Mutating a minibinder against precorrin methylase

Target, precorrin methylase: MATVCIAGFGFRSLANTDSLVNALNKARAEHKISGFSAPKDKVDHPALKALAKTYELPLYAVENEVMKSMETFTQSAIVIEKRQTGSVAESAALAFFKGPAKLLGPRKISDDGLAVCAIAEGESI

Starting binder: MSVKEVYLKYFKKAKKKGLSKEFGKLMERLSREYAKENGIDEDYIEDQSEEEFDKFMEFFVKILMKNGLKQIKKLLN

Folding the sequences together gives this model.
């Protein structure tokens, strides 16, 4: 049983692997990332698969229904204030964890505007 | 050349000039202004349809073409 950090992603279809890397690096600072998460309908995107392959880390699909409960549960009220779904990246990161988890900071947006990343920390089994 | 290709070309140019972060900040600000001006109460980054995001990309690229990449910092003020 260990504390792990999971990077959750949201992104446009136009995003490439550089978009995702840029967002990831803004979000993770010096934290070690143990895997990536994204909504079930986005995990097959080639750029995300390439990212996971390059970093040799697992890629997890999360269900939209689970993500919705994370958005209403978390302190992301500020982040989702303008939209009910808030941040896909934040909710996807939190939705990975079955137990308690926390965001390490607000979502970070890639410089090209095509990808968003957030990091959640929790215990994984 | 498609709007998507022009958008990526401008980002690459901005990156070569050391302005990639300023590109992102301007894009974020203008996406909110574009949404407000068009009656859209949405953040264009995560939750907009691809079609609506394409329209924003066209708007943003036109502003960059009119003002030039070197004016990005002035546009942020």
């Amino acid at each position: 049983m260990a504390t792990v950090c999971i990077a959750g992603f949201g992104f446009r279809s136009l995003a490439n692997t550089d978009s995702l890397v840029n967002a990831l690096n803004k979000a993770r600072a010096e934290h070690k990332i143990s895997g990536f998460s994204a909504p079930k309908d986005k995990v097959d995107h080639p750029a995300l698969k390439a990212l996971a392959k390059t970093y040799e880390l697992p890629l997890y699909a999360v269900e939209n229904e689970v993500m919705k409960s994370m958005e209403t549960f978390t302190q992301s009220a500020i982040v989702i204030e303008k939209r009910q779904t808030g941040s896909v990246a934040e909710s996807a990161a939190l939705a990975f964890f079955k137990g308690p988890a926390k965001l390490l900071g607000p979502r970070k947006i890639s410089d090209d505007g095509l990808a968003v990343c957030a990091i959640a920390e929790g215990e994984s089994i | 050349m498609s709007v998507k290709e022009v958008y990526l070309k401008y980002f690459k140019k901005a990156k070569k000039k050391g302005l990639s972060k300023e590109f992102g900040k301007l894009m974020e600000r203008l996406s909110r202004e574009y949404a407000k001006e068009n009656g859209i109460d949405e953040d264009y980054i995560e939750d907009q349809s691809e079609e609506e995001f394409d329209k924003f990309m066209e708007f943003f690229v036109k502003i960059l073409m009119k003002n030039g990449l070197k004016q990005i910092k002035k546009l942020l003020n």

All structures and outcomes here were computed, and none was measured.

1. Y7→D/E50→D. In the starting binder, Y7 on helix 1 hydrogen-bonded to the backbone of target D112, while E50 on helix 3 only grazed target R12 and S13. Versus the start, this candidate was predicted to be a far weaker binder, and it could not be placed reliably on the target. Putting a short acid near target D112 may have caused repulsion, though the two mutations were not separated.

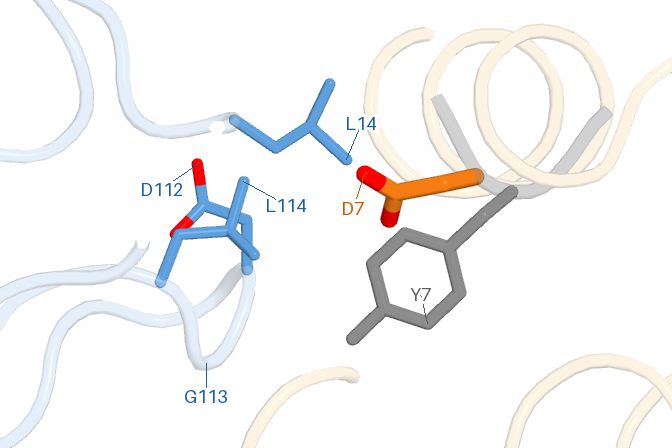
Y7→D overlaid on the earlier pose, with the old side chain gray, the new one orange, and target L14, D112, G113 and L114 blue. The close-ups each come from a single predicted structure, whose polar contacts are dashed; the description keeps to bonds found in a majority of the models.

2. I45→T/F53→L. Binder loop residue I45 rested against target I109 and hydrogen-bonded through its backbone to target R12. F53, on helix 3, lay against target R12 and L114. With these mutations, the complex was expected to form far less readily. No dependable binding mode emerged. Both replacements shrank nonpolar side chains, so poorer packing was a plausible cause.

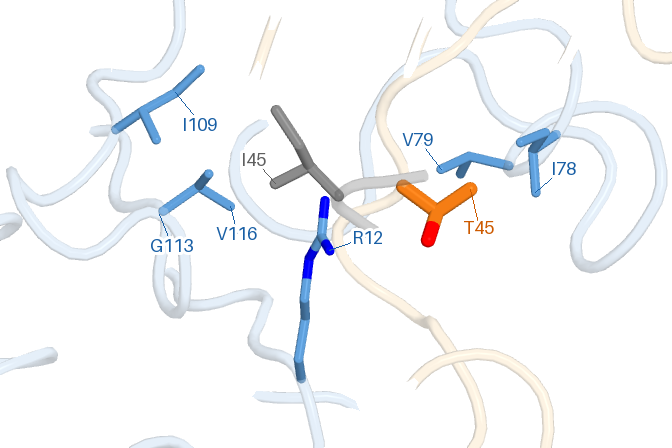
I45→T with target R12, I78, V79, I109, G113 and V116.

3. F23→N. F23, on binder helix 2, made only glancing contact with target D111 and D112. After the mutation, the binder showed a large loss in predicted affinity, and its placement became uncertain. Such light contact hardly explained the loss, so the ring may have supported the binder's own helical packing.

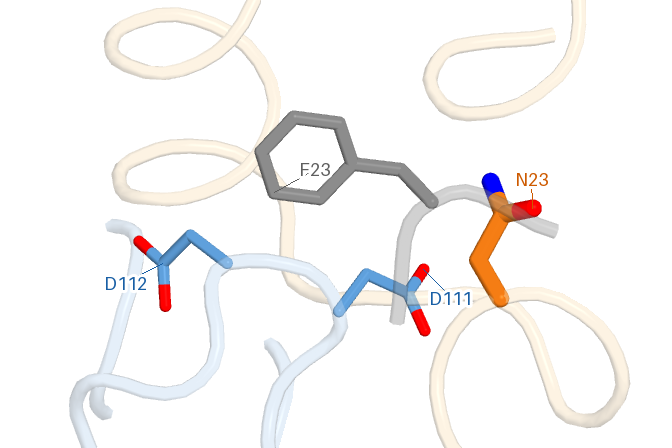
F23→N overlaid on the earlier pose, beside target D111 and D112.

4. D47→M/E50→A. Binder loop residue D47 hydrogen-bonded to target T85, and E50 sat at the edge of target R12 and S13. In modelled binding, the pair made the candidate far inferior to the current lead, still the starting design. Its contacts could not be assigned reliably. Removing two acids may have weakened attraction to a target region carrying R12, K82 and R83.

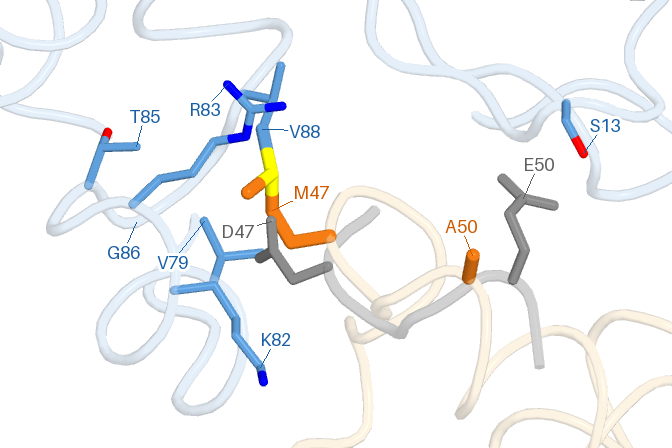
D47→M/E50→A with target residues including S13, K82, R83 and T85.

5. S20→D/F53→H. S20, on binder helix 2, touched and hydrogen-bonded to target D111, while F53 covered target R12 and L114. Applied to the current lead, these mutations were computed to disfavor binding strongly, leaving no well-defined complex. An acid facing target D111 and a more polar ring beside target L114 could each have contributed.

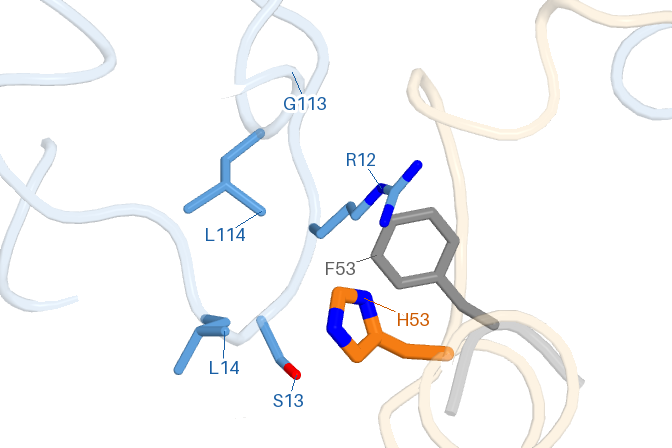
F53→H with target R12, S13, L14, G113 and L114.

6. F11→E/E50→D. Binder F11, on helix 1, leaned on target D111 and D112, and E50 brushed target R12 and S13. Predicted affinity turned out much lower, with no trustworthy arrangement of the two chains. As in candidate 1, an acid had replaced a ring beside target aspartates, suggesting lost packing and charge repulsion, although E50→D again came with it.

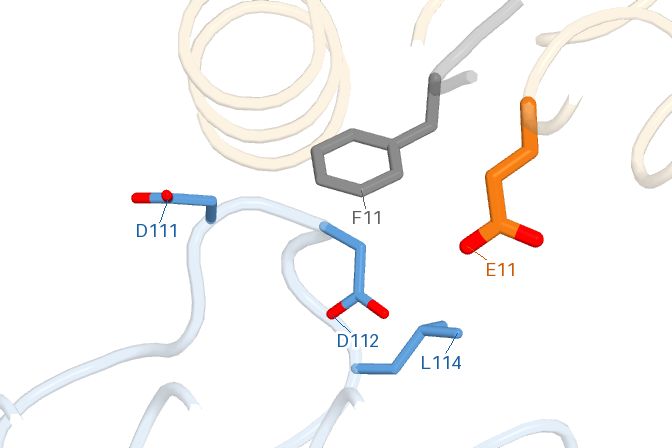
F11→E with target D111, D112 and L114.

7. Q48→G/M65→K. Binder loop residue Q48 hydrogen-bonded through its backbone to target R12, whereas M65 on helix 3 had no persistent target contact. Versus the current lead, this candidate was predicted to be the stronger binder, and both mutations were carried forward. G48 kept the backbone bond, and K65 stayed out of the interface. Elsewhere, binder Y7 gained packing with target L114, Y44 with target I78, and E46 gained a hydrogen bond to the backbone of target A89. Glycine may have let the loop settle more closely, but its effect could not be separated from that of the lysine.

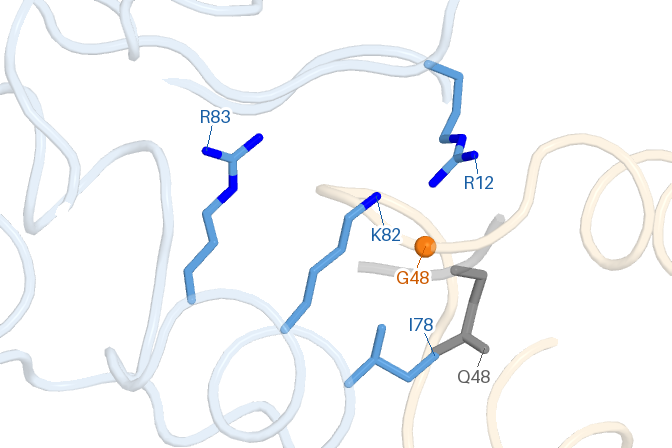
Q48→G with target R12, I78, K82 and R83.

8. M27→L. M27, on binder helix 2, sat against target G113. With leucine there, the complex was expected to form about as readily, and the mutation was not kept. L27 preserved the contact, suggesting that either nonpolar side chain could cover the glycine. Binder D41 replaced E42 against target A77, while hydrogen bonds from S20 to target D111 and from E50 to the target S13 backbone disappeared.

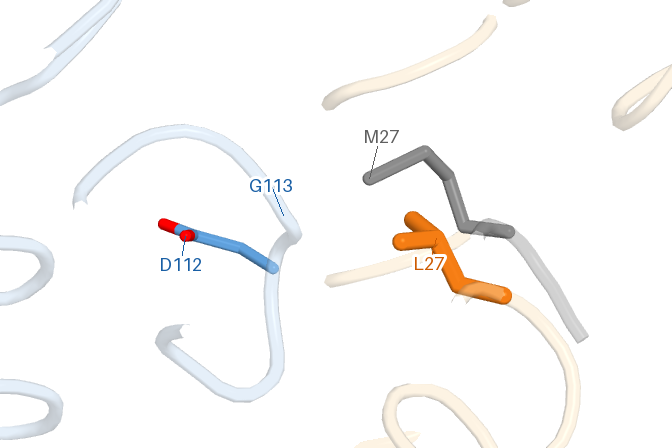
M27→L with target D112 and G113.

9. K4→Y/L8→M. Both residues lay on binder helix 1 and touched target L14. After these mutations, the binder showed a loss in computed affinity relative to the current lead. Y4 still touched target L14 and added a hydrogen bond to its backbone, but M8 merely skimmed target D112 and L114. Binder I45 gained contact with target G113, while Y7, F23 and M57 lost their packing with target L114, D112 and L14, respectively. Looser packing across the helices probably outweighed the new bond.

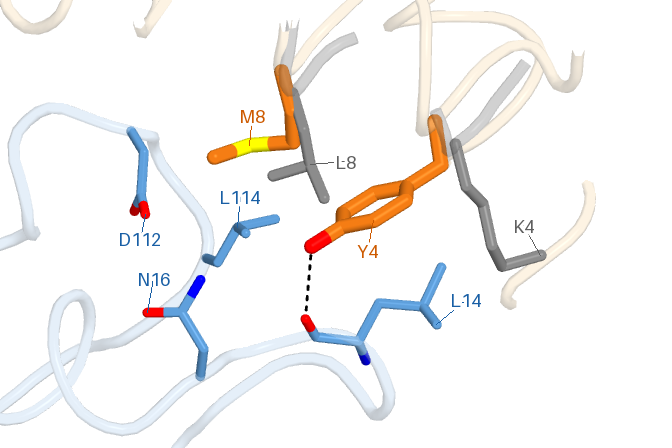
K4→Y/L8→M with target L14, N16, D112 and L114.

10. Y44→F. Binder loop residue Y44 lay against target I78, with its backbone hydrogen-bonded to target R12. In predicted binding, phenylalanine left the candidate on par with the current lead, which was retained. F44 made both interactions, so the tyrosine hydroxyl appeared dispensable.

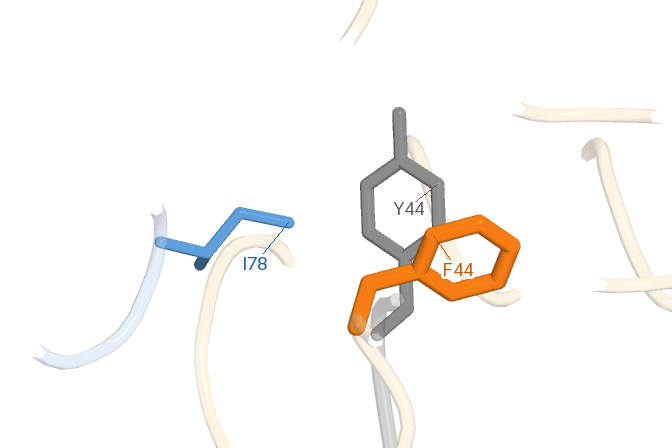
Y44→F beside target I78.

11. I72→F. I72, on binder helix 4, had no lasting contact with the target. The mutation was modelled as roughly binding-neutral and was not adopted. F72 also stayed off the target, which probably explained the tolerance. Binder D43 gained contact with target S76, while E42 lost its contact with target A77 and S49 its backbone bond to target R12.

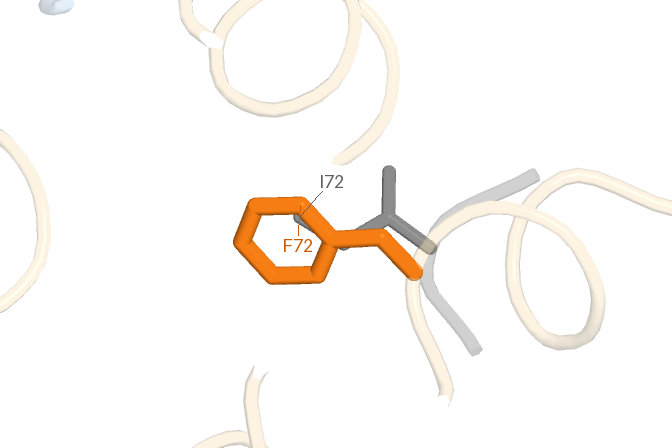
I72→F, with no target residue near enough to be drawn.

12. Y44→E. In the current lead, Y44 still provided packing against target I78 and a backbone bond to target R12. Predicted affinity following this mutation turned out higher, and the candidate became the current lead. E44 formed a salt bridge with target R107, hydrogen-bonded to target S76, and fitted against target S76, I78 and V79. Binder D43 switched its salt bridge from target R107 to R12, and I45 gained packing with target G113 and L114. The old backbone bond at position 44 was lost, as were the contacts of binder E28 with target I109 and E42 with target A77. The carboxylate likely supplied charge pairing that neither aromatic ring could offer.

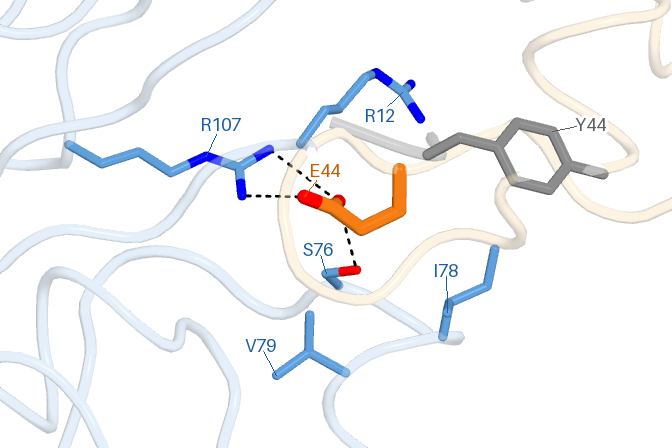
Y44→E with target R12, S76, I78, V79 and R107.

13. E50→D. Binder E50 now hydrogen-bonded to both the side chain and the backbone of target S13. Versus the current lead, the variant was predicted to be an about equally good binder, and it was set aside. D50 kept only the side-chain bond, and the backbone of binder E46 gained one to target K42. This tolerance pointed to Y7→D and F11→E as the damaging mutations in candidates 1 and 6, though those were made in an earlier design.

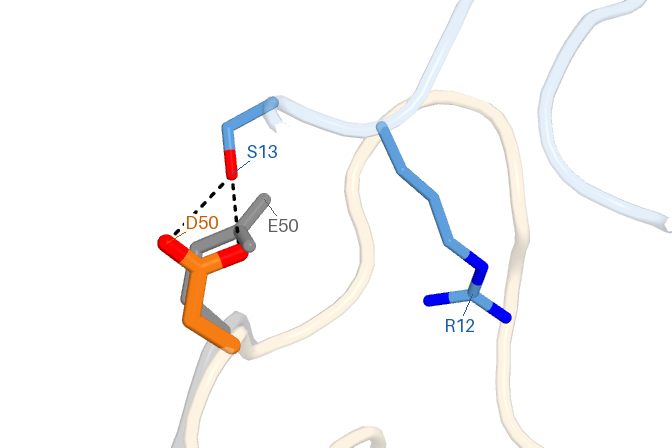
E50→D with target R12 and S13.

14. D47→Y. Binder D47 now nestled against target K82 and R83, with a backbone hydrogen bond to the former and a salt bridge to the latter. With tyrosine there, the complex was expected to form much less readily. The binder shifted, and Y47 lay against target G10, F11, K42 and V88. Binder E28 regained contact with target I109 and I45 its backbone bond to target R12, but D43 lost its bridge to target R12 and E44 its hold on target S76. The bulky, uncharged ring apparently disrupted the loop's polar network.

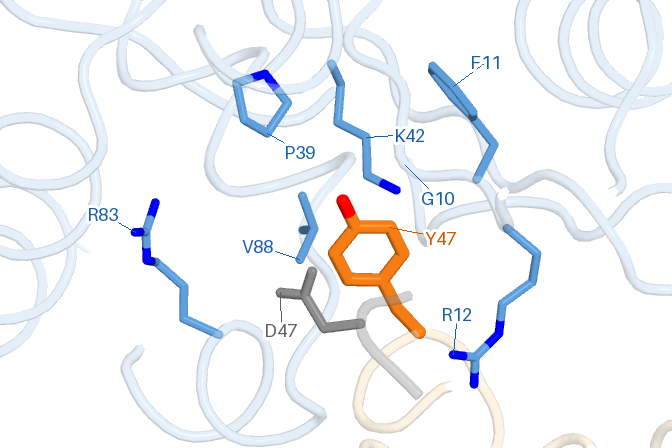
D47→Y with target residues including G10, F11, K42, R83 and V88.

15. F11→K/F53→Q. Binder F11 still rested on target D111 and D112, and F53 on target R12 and L114. After these mutations, the binder showed a steep loss in predicted affinity and had no reliable position on the target. Any attraction between lysine and the aspartates seemed unable to offset the removal of both rings.

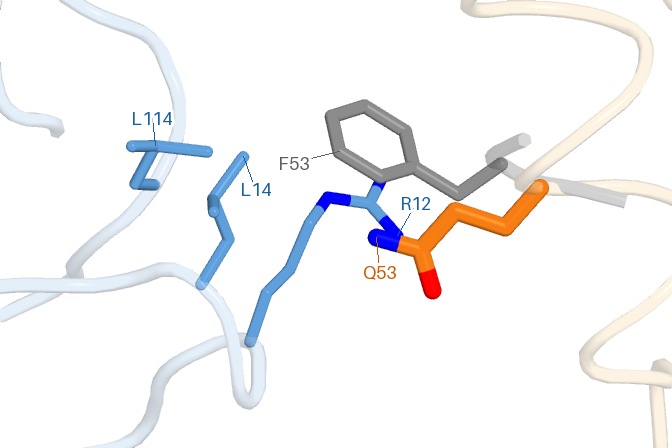
F53→Q overlaid on the earlier pose, with target R12, L14 and L114.

16. F59→E. F59, on binder helix 3, made no sustained target contact. In computed binding, the mutation made the candidate far inferior to the current lead. E59 did not engage the target either, so contacts offered no explanation. A charge at this nonpolar position may have destabilized the binder's fold.

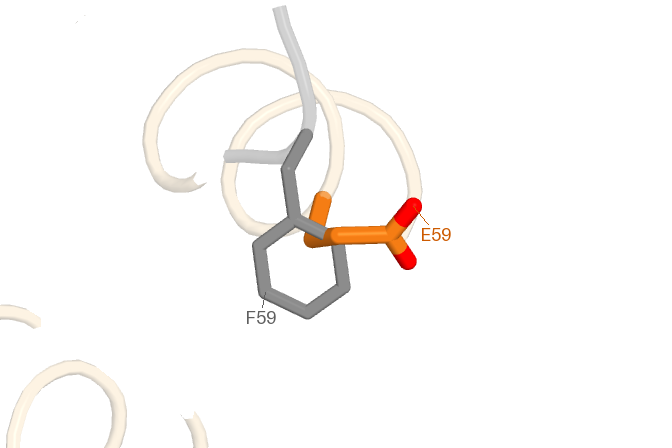
F59→E, with no target residue within drawing range.

The best design was candidate 12, carrying Y44→E/Q48→G/M65→K, and it was predicted to bind far better than the start.

Final binder: MSVKEVYLKYFKKAKKKGLSKEFGKLMERLSREYAKENGIDEDEIEDGSEEEFDKFMEFFVKILKKNGLKQIKKLLN

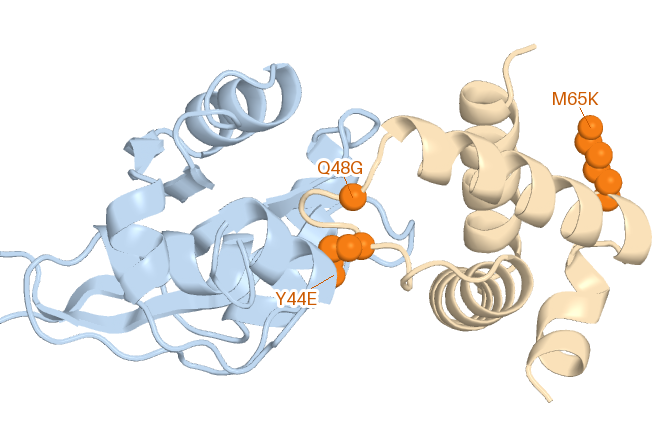
The final complex, with the target pale blue, the binder pale orange, and side chains that differ from the start as orange spheres.

For this target, the predictions favored an acidic binder loop facing its arginines: D43 paired with target R12, E44 and E46 with target R107, and D47 with target R83. Glutamate outperformed an aromatic ring at position 44, and aspartate far outperformed tyrosine at 47. Within that loop, nonpolar I45 lay against target I109, L114 and V116. G48 and K65 were favored as a pair.

On the binder's helices, the predictions favored keeping aromatic Y7, F11 and F23 beside target D111 and D112, F53 over target R12 and L114, and the K4/L8 pair at target L14. Much of that evidence came from double mutations. M27→L, E50→D and I72→F were tolerated without gain. The models argued against adding acids near the target's aspartates, stripping them from the binder's loop, or trading aromatic residues for polar ones, even at a position such as F59 that lay outside the interface.